# Substitutions across the interface of a minibinder for an archaeal ParB/Sulfiredoxin domain-containing protein

The target is a ParB/Sulfiredoxin domain-containing protein from Archaea, in a sequence that may be one domain of it: MERASPSKASKLKIALEGLHDVKIRGRTGKIPIENLMPTQKMIYADELQGREYEIKKGLAEPIIVIKKKDYHVLIDGHHRVIAALRLGIKELDAHILEMDRDVELGIEKTAREQGLRTPDDIEIIDYAHHPLVEITTRLLKRNENASDTR

The binder is a minibinder of 93 residues, and the starting design reads: MLKELKELFKSAKNDKERSEVLLEIAFKILISQGLSKKDAKKFIEENFEELYESYIEKESEELKKEFKSEEDFLEAFAIQFAKLIASKEDFKQ

The two are predicted to dock like this:
């Protein structure tokens, strides 16, 4: 059950293009974890366990990053990055999105102000889910209940 | 689109006007992800008020810690929403 999901990266590319009125080119490559700038200060232990399992089985999907001049902004895959570090892995496959002009992302600005520089600055939380995770989980469950799958 | 919607959000006079900007962002993201206009409006009508209230109320303390401006929150909301919708297709394949 290997899932390369170019559709997730392509869908995020399209959304980001519309959101910021830019054109984005995508490519794949390997990114050293130390060169990633995180945009989440906290991750959750229960999600982390799943990502560690996926990495051990060779099932982990590539992370998604936005290329900057000297670094890469991590957009999706914070749990996979920390799981990889805990397993002694130093680089990850990535979908690399490059915008056709320099756009400072608000999440990037916020992360910088919080002192996030590398993935080592991410905290692992083993208690209740972050409100954003809770909201998105409820939305997914409500959408499933409205469909024929339930 | 975010640049214009950030200006509208910043100039909004009340929570109703702010929610209308969030609705517009969500609608445009759903369209970009392949939903028809009819289905996107239906999704919005069925879910948005609950999502907006839950997100805003629960995030007030987190906004003070993570997002120093409502404009940066707007972007974070849009990106998180896009990731949610994009991940839905990953579970189907």
């Amino acid at each position: 059950m290997e899932r390369a999901s170019p559709s997730k990266a392509s869908k995020l590319k399209i959304a980001l293009e519309g959101l910021h009125d830019v054109k984005i080119r995508g490519r794949t490559g390997k990114i050293p974890i130390e060169n990633l700038m995180p945009t989440q200060k906290m991750i959750y232990a229960d999600e982390l366990q799943g990502r560690e399992y996926e990495i051990k089985k060779g099932l982990a999907e590539p992370i998604i990053v936005i290329k900057k001049k000297d670094y890469h902004v991590l957009i999706d895959g914070h749990h996979r990055v920390i799981a990889a570090l805990r397993l002694g892995i130093k680089e990850l496959d990535a979908h690399i999105l490059e915008m056709d002009r320099d756009v400072e992302l608000g999440i990037e600005k916020t992360a910088r102000e919080q002192g996030l520089r590398t993935p080592d600055d991410i905290e692992i939380i083993d208690y209740a889910h972050h409100p954003l995770v809770e909201i998105t989980t409820r939305l997914l469950k409500r959408n499933e209940n409205a469909s024929d799958t339930r | 689109m975010l640049k214009e919607l950030k200006e509208l959000f910043k100039s909004a006079k009340n929570d109703k006007e702010r929610s209308e900007v969030l609705l517009e962002i969500a609608f445009k993201i759903l369209i970009s992800q392949g939903l028809s206009k009819k289905d996107a409006k239906k999704f919005i009508e069925e879910n948005f008020e609950e999502l907006y209230e839950s997100y805003i109320e629960k995030e007030s303390e987190e906004l003070k810690k993570e997002f120093k401006s409502e404009e940066d929150f707007l972007e974070a909301f849009a990106i998180q929403f896009a990731k949610l919708i994009a991940s839905k297709e990953d579970f189907k394949q």

Every structure described here is a model and every binding outcome a prediction that rests on a score for that modelled interface; nothing has been measured.

## The C-terminal helix and the loop at F67

The first mutant carries K83T, S87K and E89F, all on helix 5 of the binder. In the starting design, K83 forms a salt bridge with the target's D76, bonds to the backbone of I75 and rests against L12. S87 hydrogen-bonds to K8, and E89 forms a salt bridge with K11. Swapped into the starting design, the three changes are predicted to impair binding severely, so the starting design remains the best. The model settles on no reliable placement, so no new contacts can be read. A likely reason is charge: T83 and F89 cannot pair with D76 and K11, while K87 brings a positive charge towards K8.

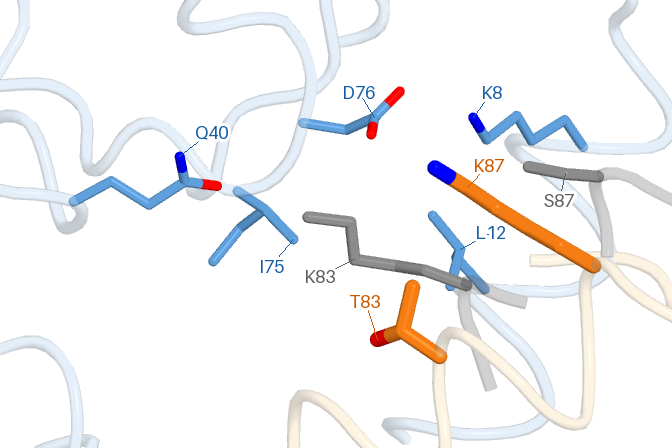
Close-up of K83T and S87K, laid onto the earlier design's pose, with the old side chains gray, the new ones orange and target residues K8, L12, I75 and D76 blue. Only one of the repeated predictions is pictured each time, with dashes for its possible hydrogen bonds; some don't hold up in repeat predictions, and the text doesn't count them.

The next mutant combines E59N, F67T and K83Y. E59 sits in a loop at the margin of P131, F67 lies in a later loop against T110, and K83 holds D76 as before. Due to these substitutions, the modelled interaction is badly undermined, and the starting design is kept. Again there is no dependable pose to inspect. Y83 has no charge to offer D76, which may contribute, but the three effects cannot be separated.

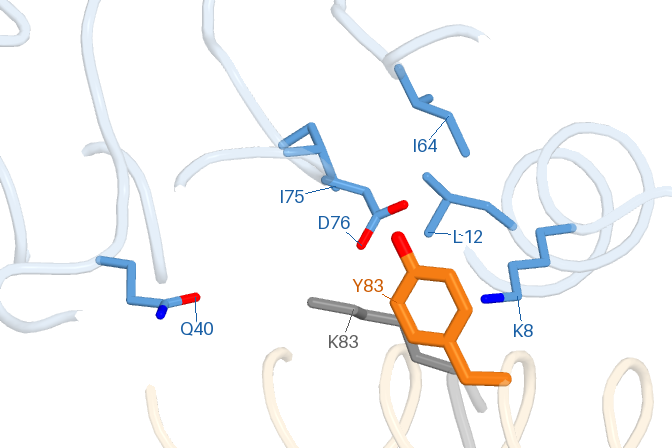
Close-up of K83Y, with target residues K8, L12, I64, I75 and D76.

## The loops and the middle of helix 5

F67H changes the loop residue alone, replacing the phenylalanine that rests against T110. F67H is predicted to be binding-neutral, and it is not carried forward. H67 stays against T110 and adds a hydrogen bond to it, while the binder's N-terminal loop loses backbone hydrogen bonds to G18 and L19. The gain and the losses may offset each other.

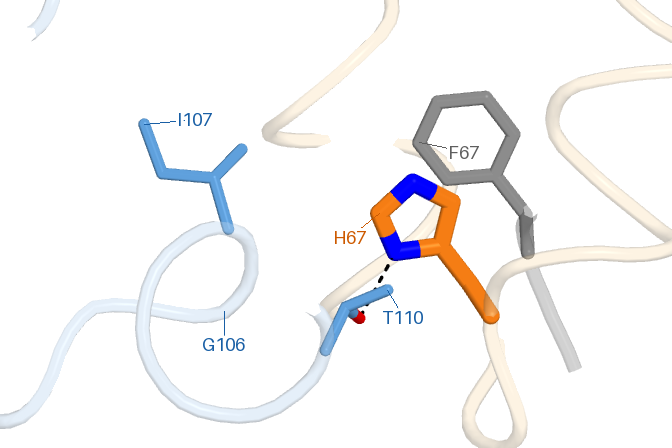
Close-up of F67H, with target residues G106, I107 and T110.

E62D, E75N and Q80A come together in the next mutant. E62, on helix 4, has no steady contact with the target, and Q80, on helix 5, only grazes T136. E75, also on helix 5, is far more engaged: it hydrogen-bonds to H20 and to the backbone of G106 and I107, and lies against H20 and L105. As far as binding the target goes, the combination is predicted to be strongly detrimental, and the best design so far is unchanged. No trustworthy pose emerges. N75 lacks the negative charge of E75, which may weaken this polar cluster, although the other substitutions are not excluded as causes.

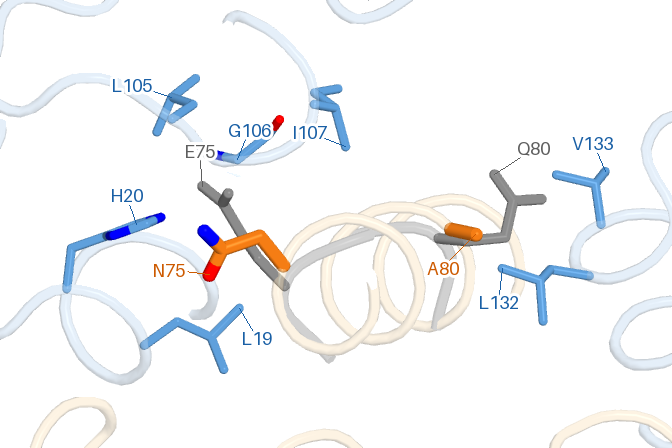
Close-up of E75N and Q80A, with target residues L19, H20, L105, G106, I107 and L132.

E59K reverses the charge of the loop residue at the margin of P131. Incorporating E59K is not expected to alter affinity, and the substitution is set aside. K59 makes the same marginal contact with P131. Some backbone hydrogen bonds elsewhere, from M1 to G18 and from E46 to R142, disappear from the model. A side chain with so little contact probably has little influence, whatever its charge.

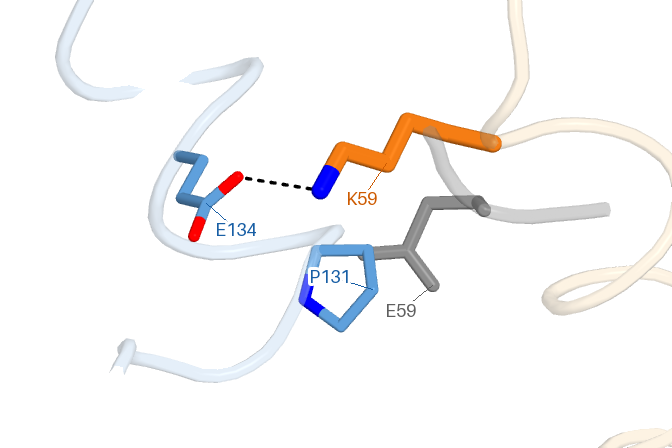
Close-up of E59K, with the old binder laid onto the new pose and target residues P131 and E134.

## The N-terminal loop

M1N alters the first residue of the binder. M1 lies against G18 and L19, and its backbone hydrogen-bonds to G18 and D21. The M1N mutant is predicted to bind neither better nor worse, and M1 is retained. N1 keeps only a marginal contact with G18, and the backbone bond from L2 to L19 is also lost. New contacts appear elsewhere, with E59 hydrogen-bonding to H129 and F77 resting against T136, and these may compensate.

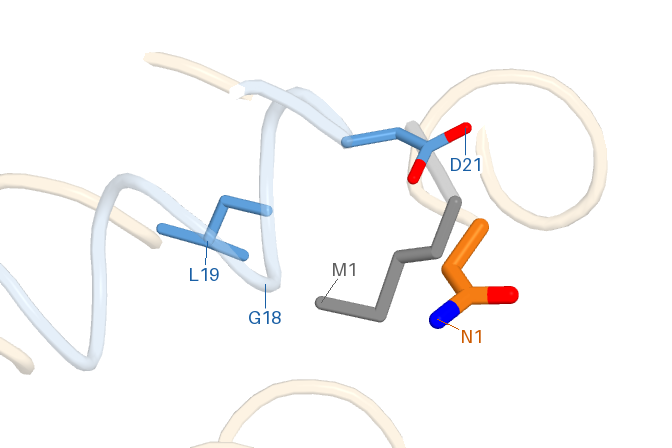
Close-up of M1N, with target residues G18, L19 and D21.

## Helix 4 and its neighbours

E62Y places an aromatic residue on helix 4, where E62 has no steady contact with the target. Swapped into the best design so far, the change is not predicted to alter binding, and E62 stays. Y62 now rests against P131, and the backbone of E66 hydrogen-bonds to Q114, but K68 leaves E113. The added aromatic contact may simply be balanced by that loss.

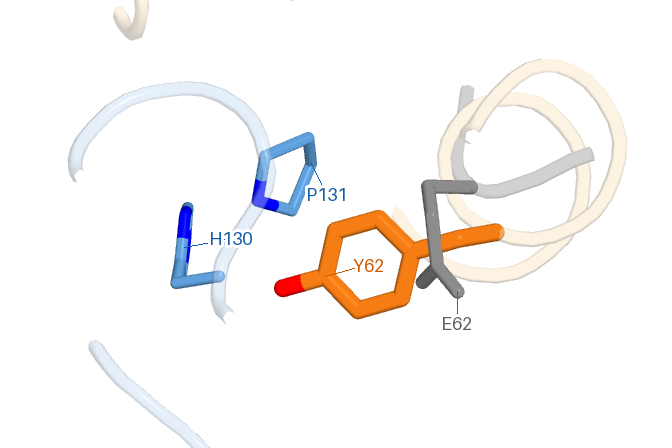
Close-up of E62Y, with target residues H130 and P131.

Y55I, E59A and K65R are made together. Y55 on helix 3 and K65 on helix 4 have no steady contact with the target, and E59 only skirts P131. Despite these substitutions, the modelled interaction is undisturbed overall, and none is carried forward. None of the new residues makes a steady contact either. This is consistent with positions that lie outside the working interface.

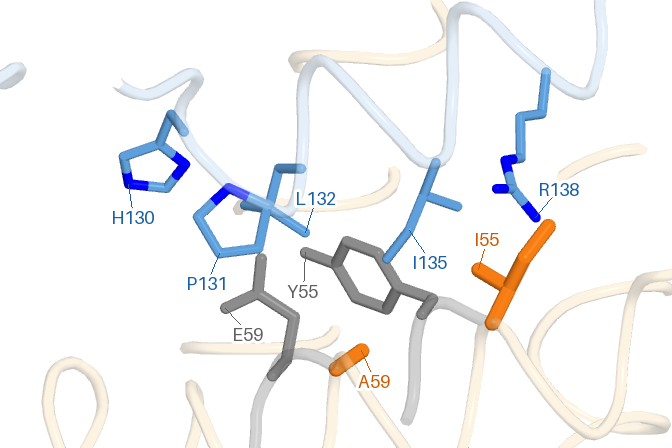
Close-up of E59A and Y55I, with target residues H130, P131, L132, I135 and R138.

The next mutant brings in E66I, I79W and Q80H. E66, on helix 4, makes marginal contact with T110, Q114 and H130. On helix 5, I79 rests against L16 and I107, and Q80 grazes T136. The combination is predicted to be binding-neutral, and the best design so far still stands. The pose shifts. W79 reaches a wider surface that includes H20, I75 and L105, and also hydrogen-bonds to H20; I66 meets P131 and H80 meets L132. However, the salt bridge from E50 to R142 is lost, which may cancel the wider contact.

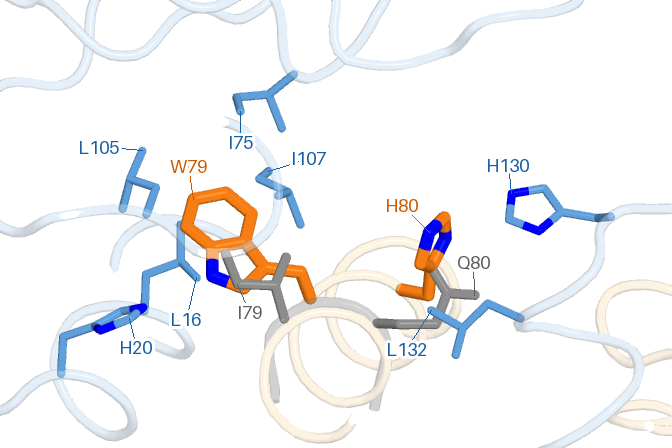
Close-up of I79W and Q80H, with target residues L16, H20, I75, L105, I107 and L132.

## Helix 2 against the target's first helices

S32L puts a larger, nonpolar side chain on helix 2, where S32 only brushes I14 and A15. As far as binding the target goes, S32L is predicted to be beneficial, and it joins the best design so far. L32 rests against G18, and F77, on helix 5, gains contact with I135 and T136. Nonpolar leucine probably suits this largely nonpolar surface better than serine does.

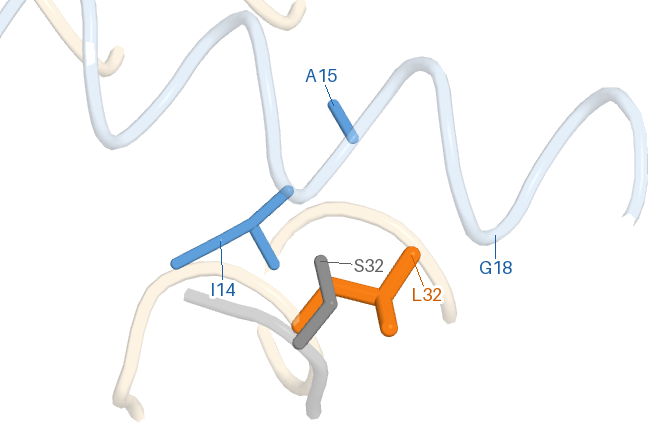
Close-up of S32L, with target residues I14, A15 and G18.

## The start of helix 5 and the turn at G106

D72A removes a charged side chain near the start of helix 5. D72 lies against G106 and forms a salt bridge with K109. Incorporating D72A is predicted to boost affinity, and A72 is carried forward alongside L32. The pose shifts: A72 still touches G106, E75 gains contact with L19 and I107, and Q33 reaches I14, while F43 leaves L139 and N143. The small alanine may allow a closer fit around G106, worth more than the lost salt bridge.

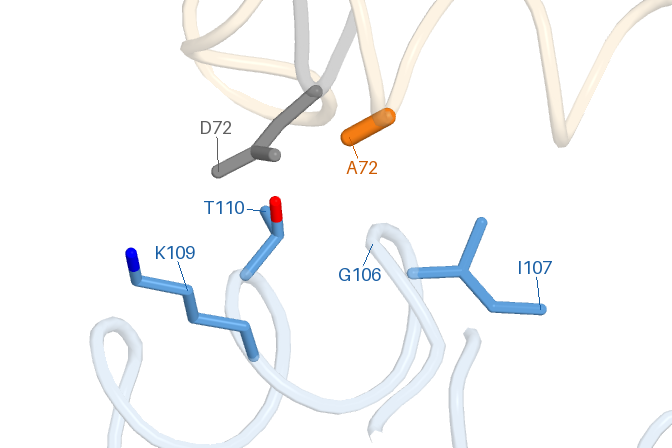
Close-up of D72A, with target residues G106, I107, K109 and T110.

A76K, I85R and A86L fall further along the same helix. A76 makes marginal contact with I107, I85 rests against K11, and A86 rests against K8 and K11. The three together are predicted to harm binding greatly, and all are dropped. K76 does lie against I107, but R85 and L86 keep only weak contacts around K11 and L140. R85 also brings positive charge close to K11, a plausible source of repulsion, though the combination leaves its share unknown.

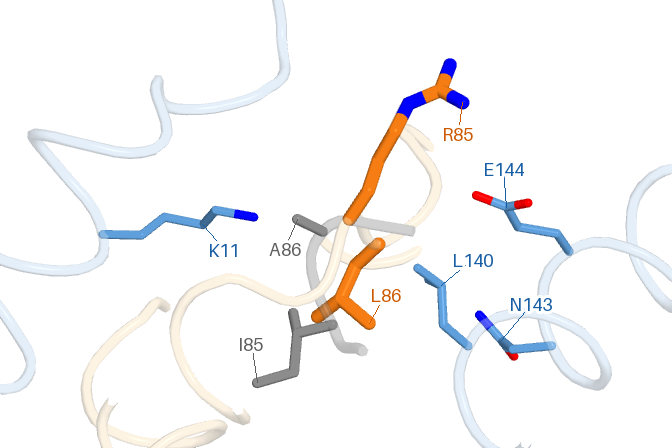
Close-up of A86L and I85R, with the old binder laid onto the new pose and target residues K11, L140, N143 and E144.

## Helix 3, the loop at E70 and the polar cluster at position 75

E53M, E70P and E75D are introduced together. E53 on helix 3 and E70 in the loop before helix 5 have no steady contact with the target. E75 hydrogen-bonds to H20 and to the backbone of G106 and I107, and lies against L19, L105 and I107. Swapped into the best design so far, the three changes are predicted to improve binding, and all are carried forward. M53 now rests against R138, and D75 keeps the hydrogen bonds of E75 but fewer of its other contacts. K6 gains a hydrogen bond to the backbone of L19. The new contact at M53 may help, but the gain cannot be assigned to any one substitution.

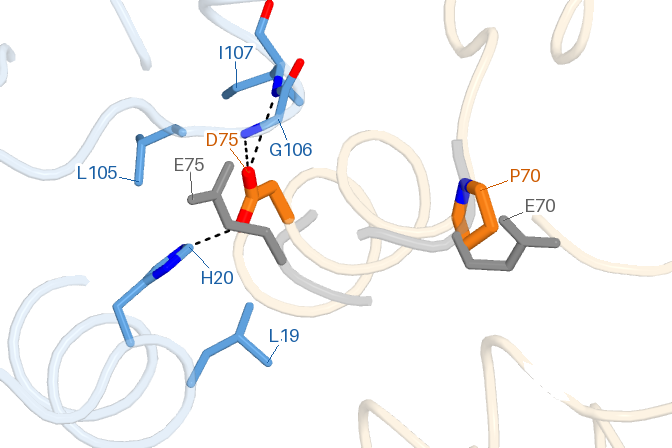
Close-up of E75D and E70P, with target residues L19, H20, L105, G106 and I107.

L2M, F67V and D75E follow. L2 lies against G18 in the N-terminal loop, F67 no longer has a steady contact, and D75 bonds to H20 and to the backbone of G106 and I107. Due to these substitutions, the predicted interaction is neither reinforced nor undermined, so the earlier residues stay. E75 regains contact with L19 and L105 and keeps the hydrogen bonds. Aspartate and glutamate share a negative charge, which may be why either seems to serve here.

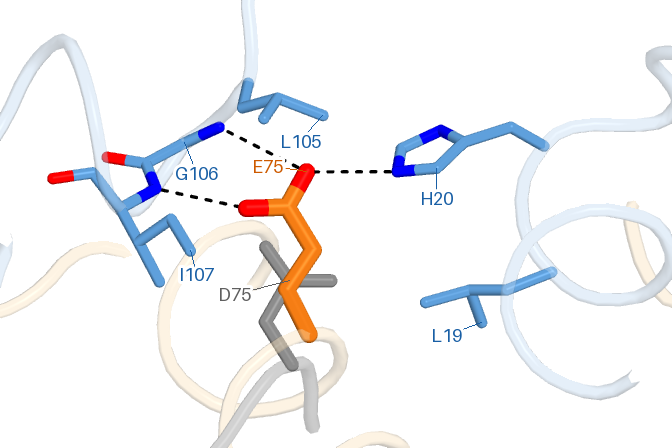
Close-up of D75E, with target residues L19, H20, L105, G106 and I107.

D75M tests the same position alone, replacing the acid and its hydrogen bonds with a nonpolar side chain. D75M is predicted to be a heavy loss for binding, and D75 remains. No reliable pose is available. Methionine's side chain cannot replace the charge or the hydrogen bonds of aspartate, the likeliest reason for the drop.

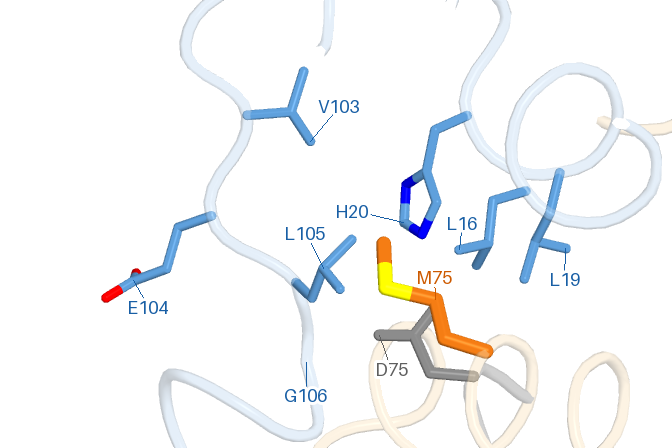
Close-up of D75M, laid onto the earlier design's pose, with target residues L16, L19, H20, L105 and G106.

## Position 72 revisited

A72I enlarges the alanine that rests against G106 and I107. As far as binding the target goes, A72I is predicted to be detrimental, and A72 is kept. The pose shifts, I72 touches G106 but not I107, and D75 loses its hydrogen bond to the backbone of I107. A new salt bridge from E59 to R142 does not appear to compensate. The bulk of isoleucine may disturb the neighbouring polar cluster.

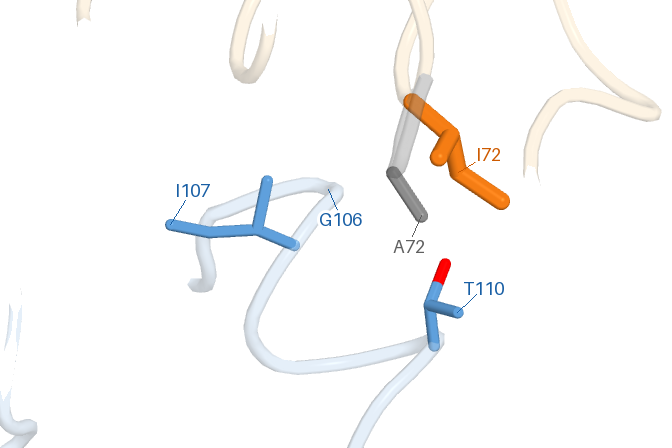
Close-up of A72I, with target residues G106, I107 and T110.

A72D restores the original aspartate at this position, now beside D75, in place of the alanine against G106 and I107. Incorporating A72D is predicted to reduce affinity, and the alanine stays. D72 rests against G106 without regaining a salt bridge to K109, and D75 again loses its hydrogen bond to the backbone of I107. That shared loss may explain why both replacements fare worse.

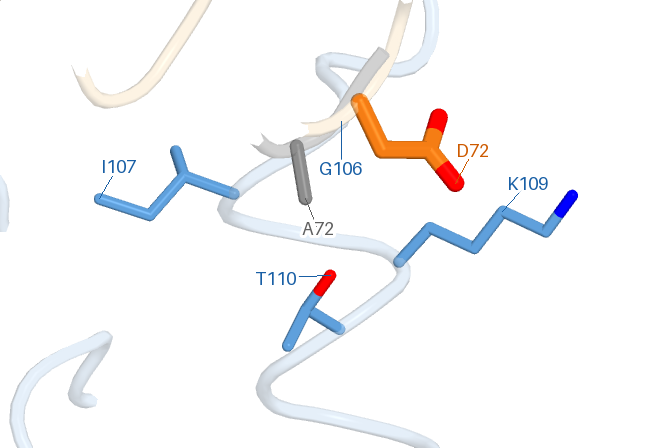
Close-up of A72D, with target residues G106, I107, K109 and T110.

E50S, A72L and I85L form one more combination. E50, on helix 3, rests against L139; A72 lies against G106 and I107; I85 touches K11. This mutant is predicted to bind far less well, and none of its substitutions is kept. S50 loses steady contact with the target, L72 meets G106 and T110, and L85 stays against K11. The shorter serine no longer reaches L139, but this alone hardly explains so large a drop.

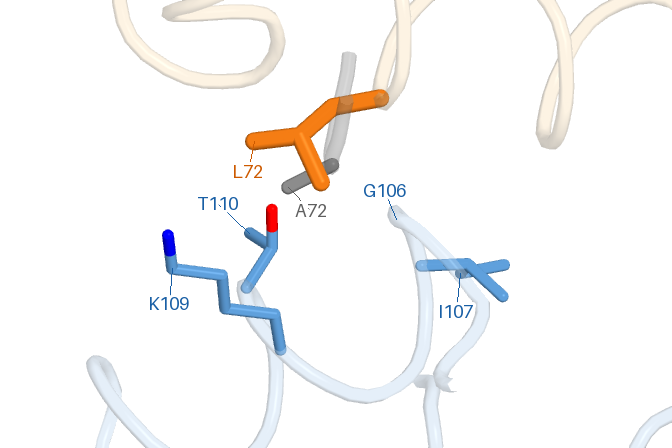
Close-up of A72L, with target residues G106, I107, K109 and T110.

## The final complex

The overall best is the mutant that carries S32L, D72A, E53M, E70P and E75D, with a large predicted improvement over the starting design and a confidently modelled interface: MLKELKELFKSAKNDKERSEVLLEIAFKILILQGLSKKDAKKFIEENFEELYMSYIEKESEELKKEFKSPEAFLDAFAIQFAKLIASKEDFKQ

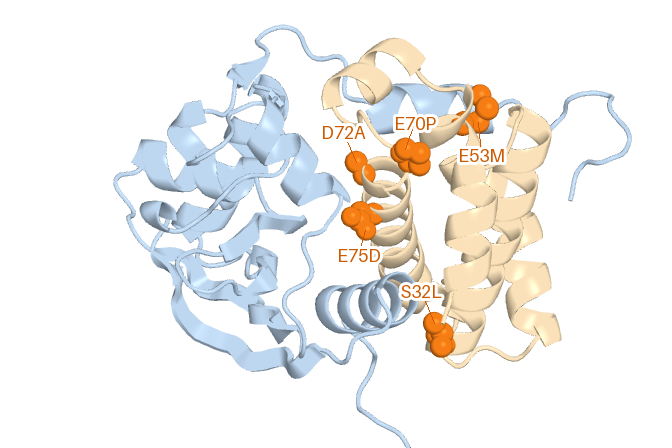
The whole final complex, with the target pale blue, the binder pale orange and the side chains that differ from the starting design as orange spheres.

## What this target wants from a binder

The predictions favor a helix 5 that joins a polar cluster to charged contacts. Position 75 needs an acid: aspartate and glutamate both hold H20 and the backbone of G106 and I107, whereas methionine alone is costly and asparagine fails in company. Position 72, beside it, favors a small, uncharged residue. Alanine outperforms aspartate and isoleucine, and leucine appears only in a failed combination.

Further along, K83 pairs with D76 and E89 with K11. Keeping these charges is sensible, although their replacements were only tried in groups. Near K8 and K11, added positive charge is best avoided, with the same reservation.

On helix 2, a nonpolar residue at position 32 is favored over serine, though L32's contact with G18 is not among the steady ones in the final model. M53 touches R138, but its benefit is not separated from that of P70 and D75. The N-terminal loop and position 59 tolerate change in several mutants, and position 67 accepts histidine. New contacts alone are a poor guide: W79 and Y62 both gain them without any predicted benefit.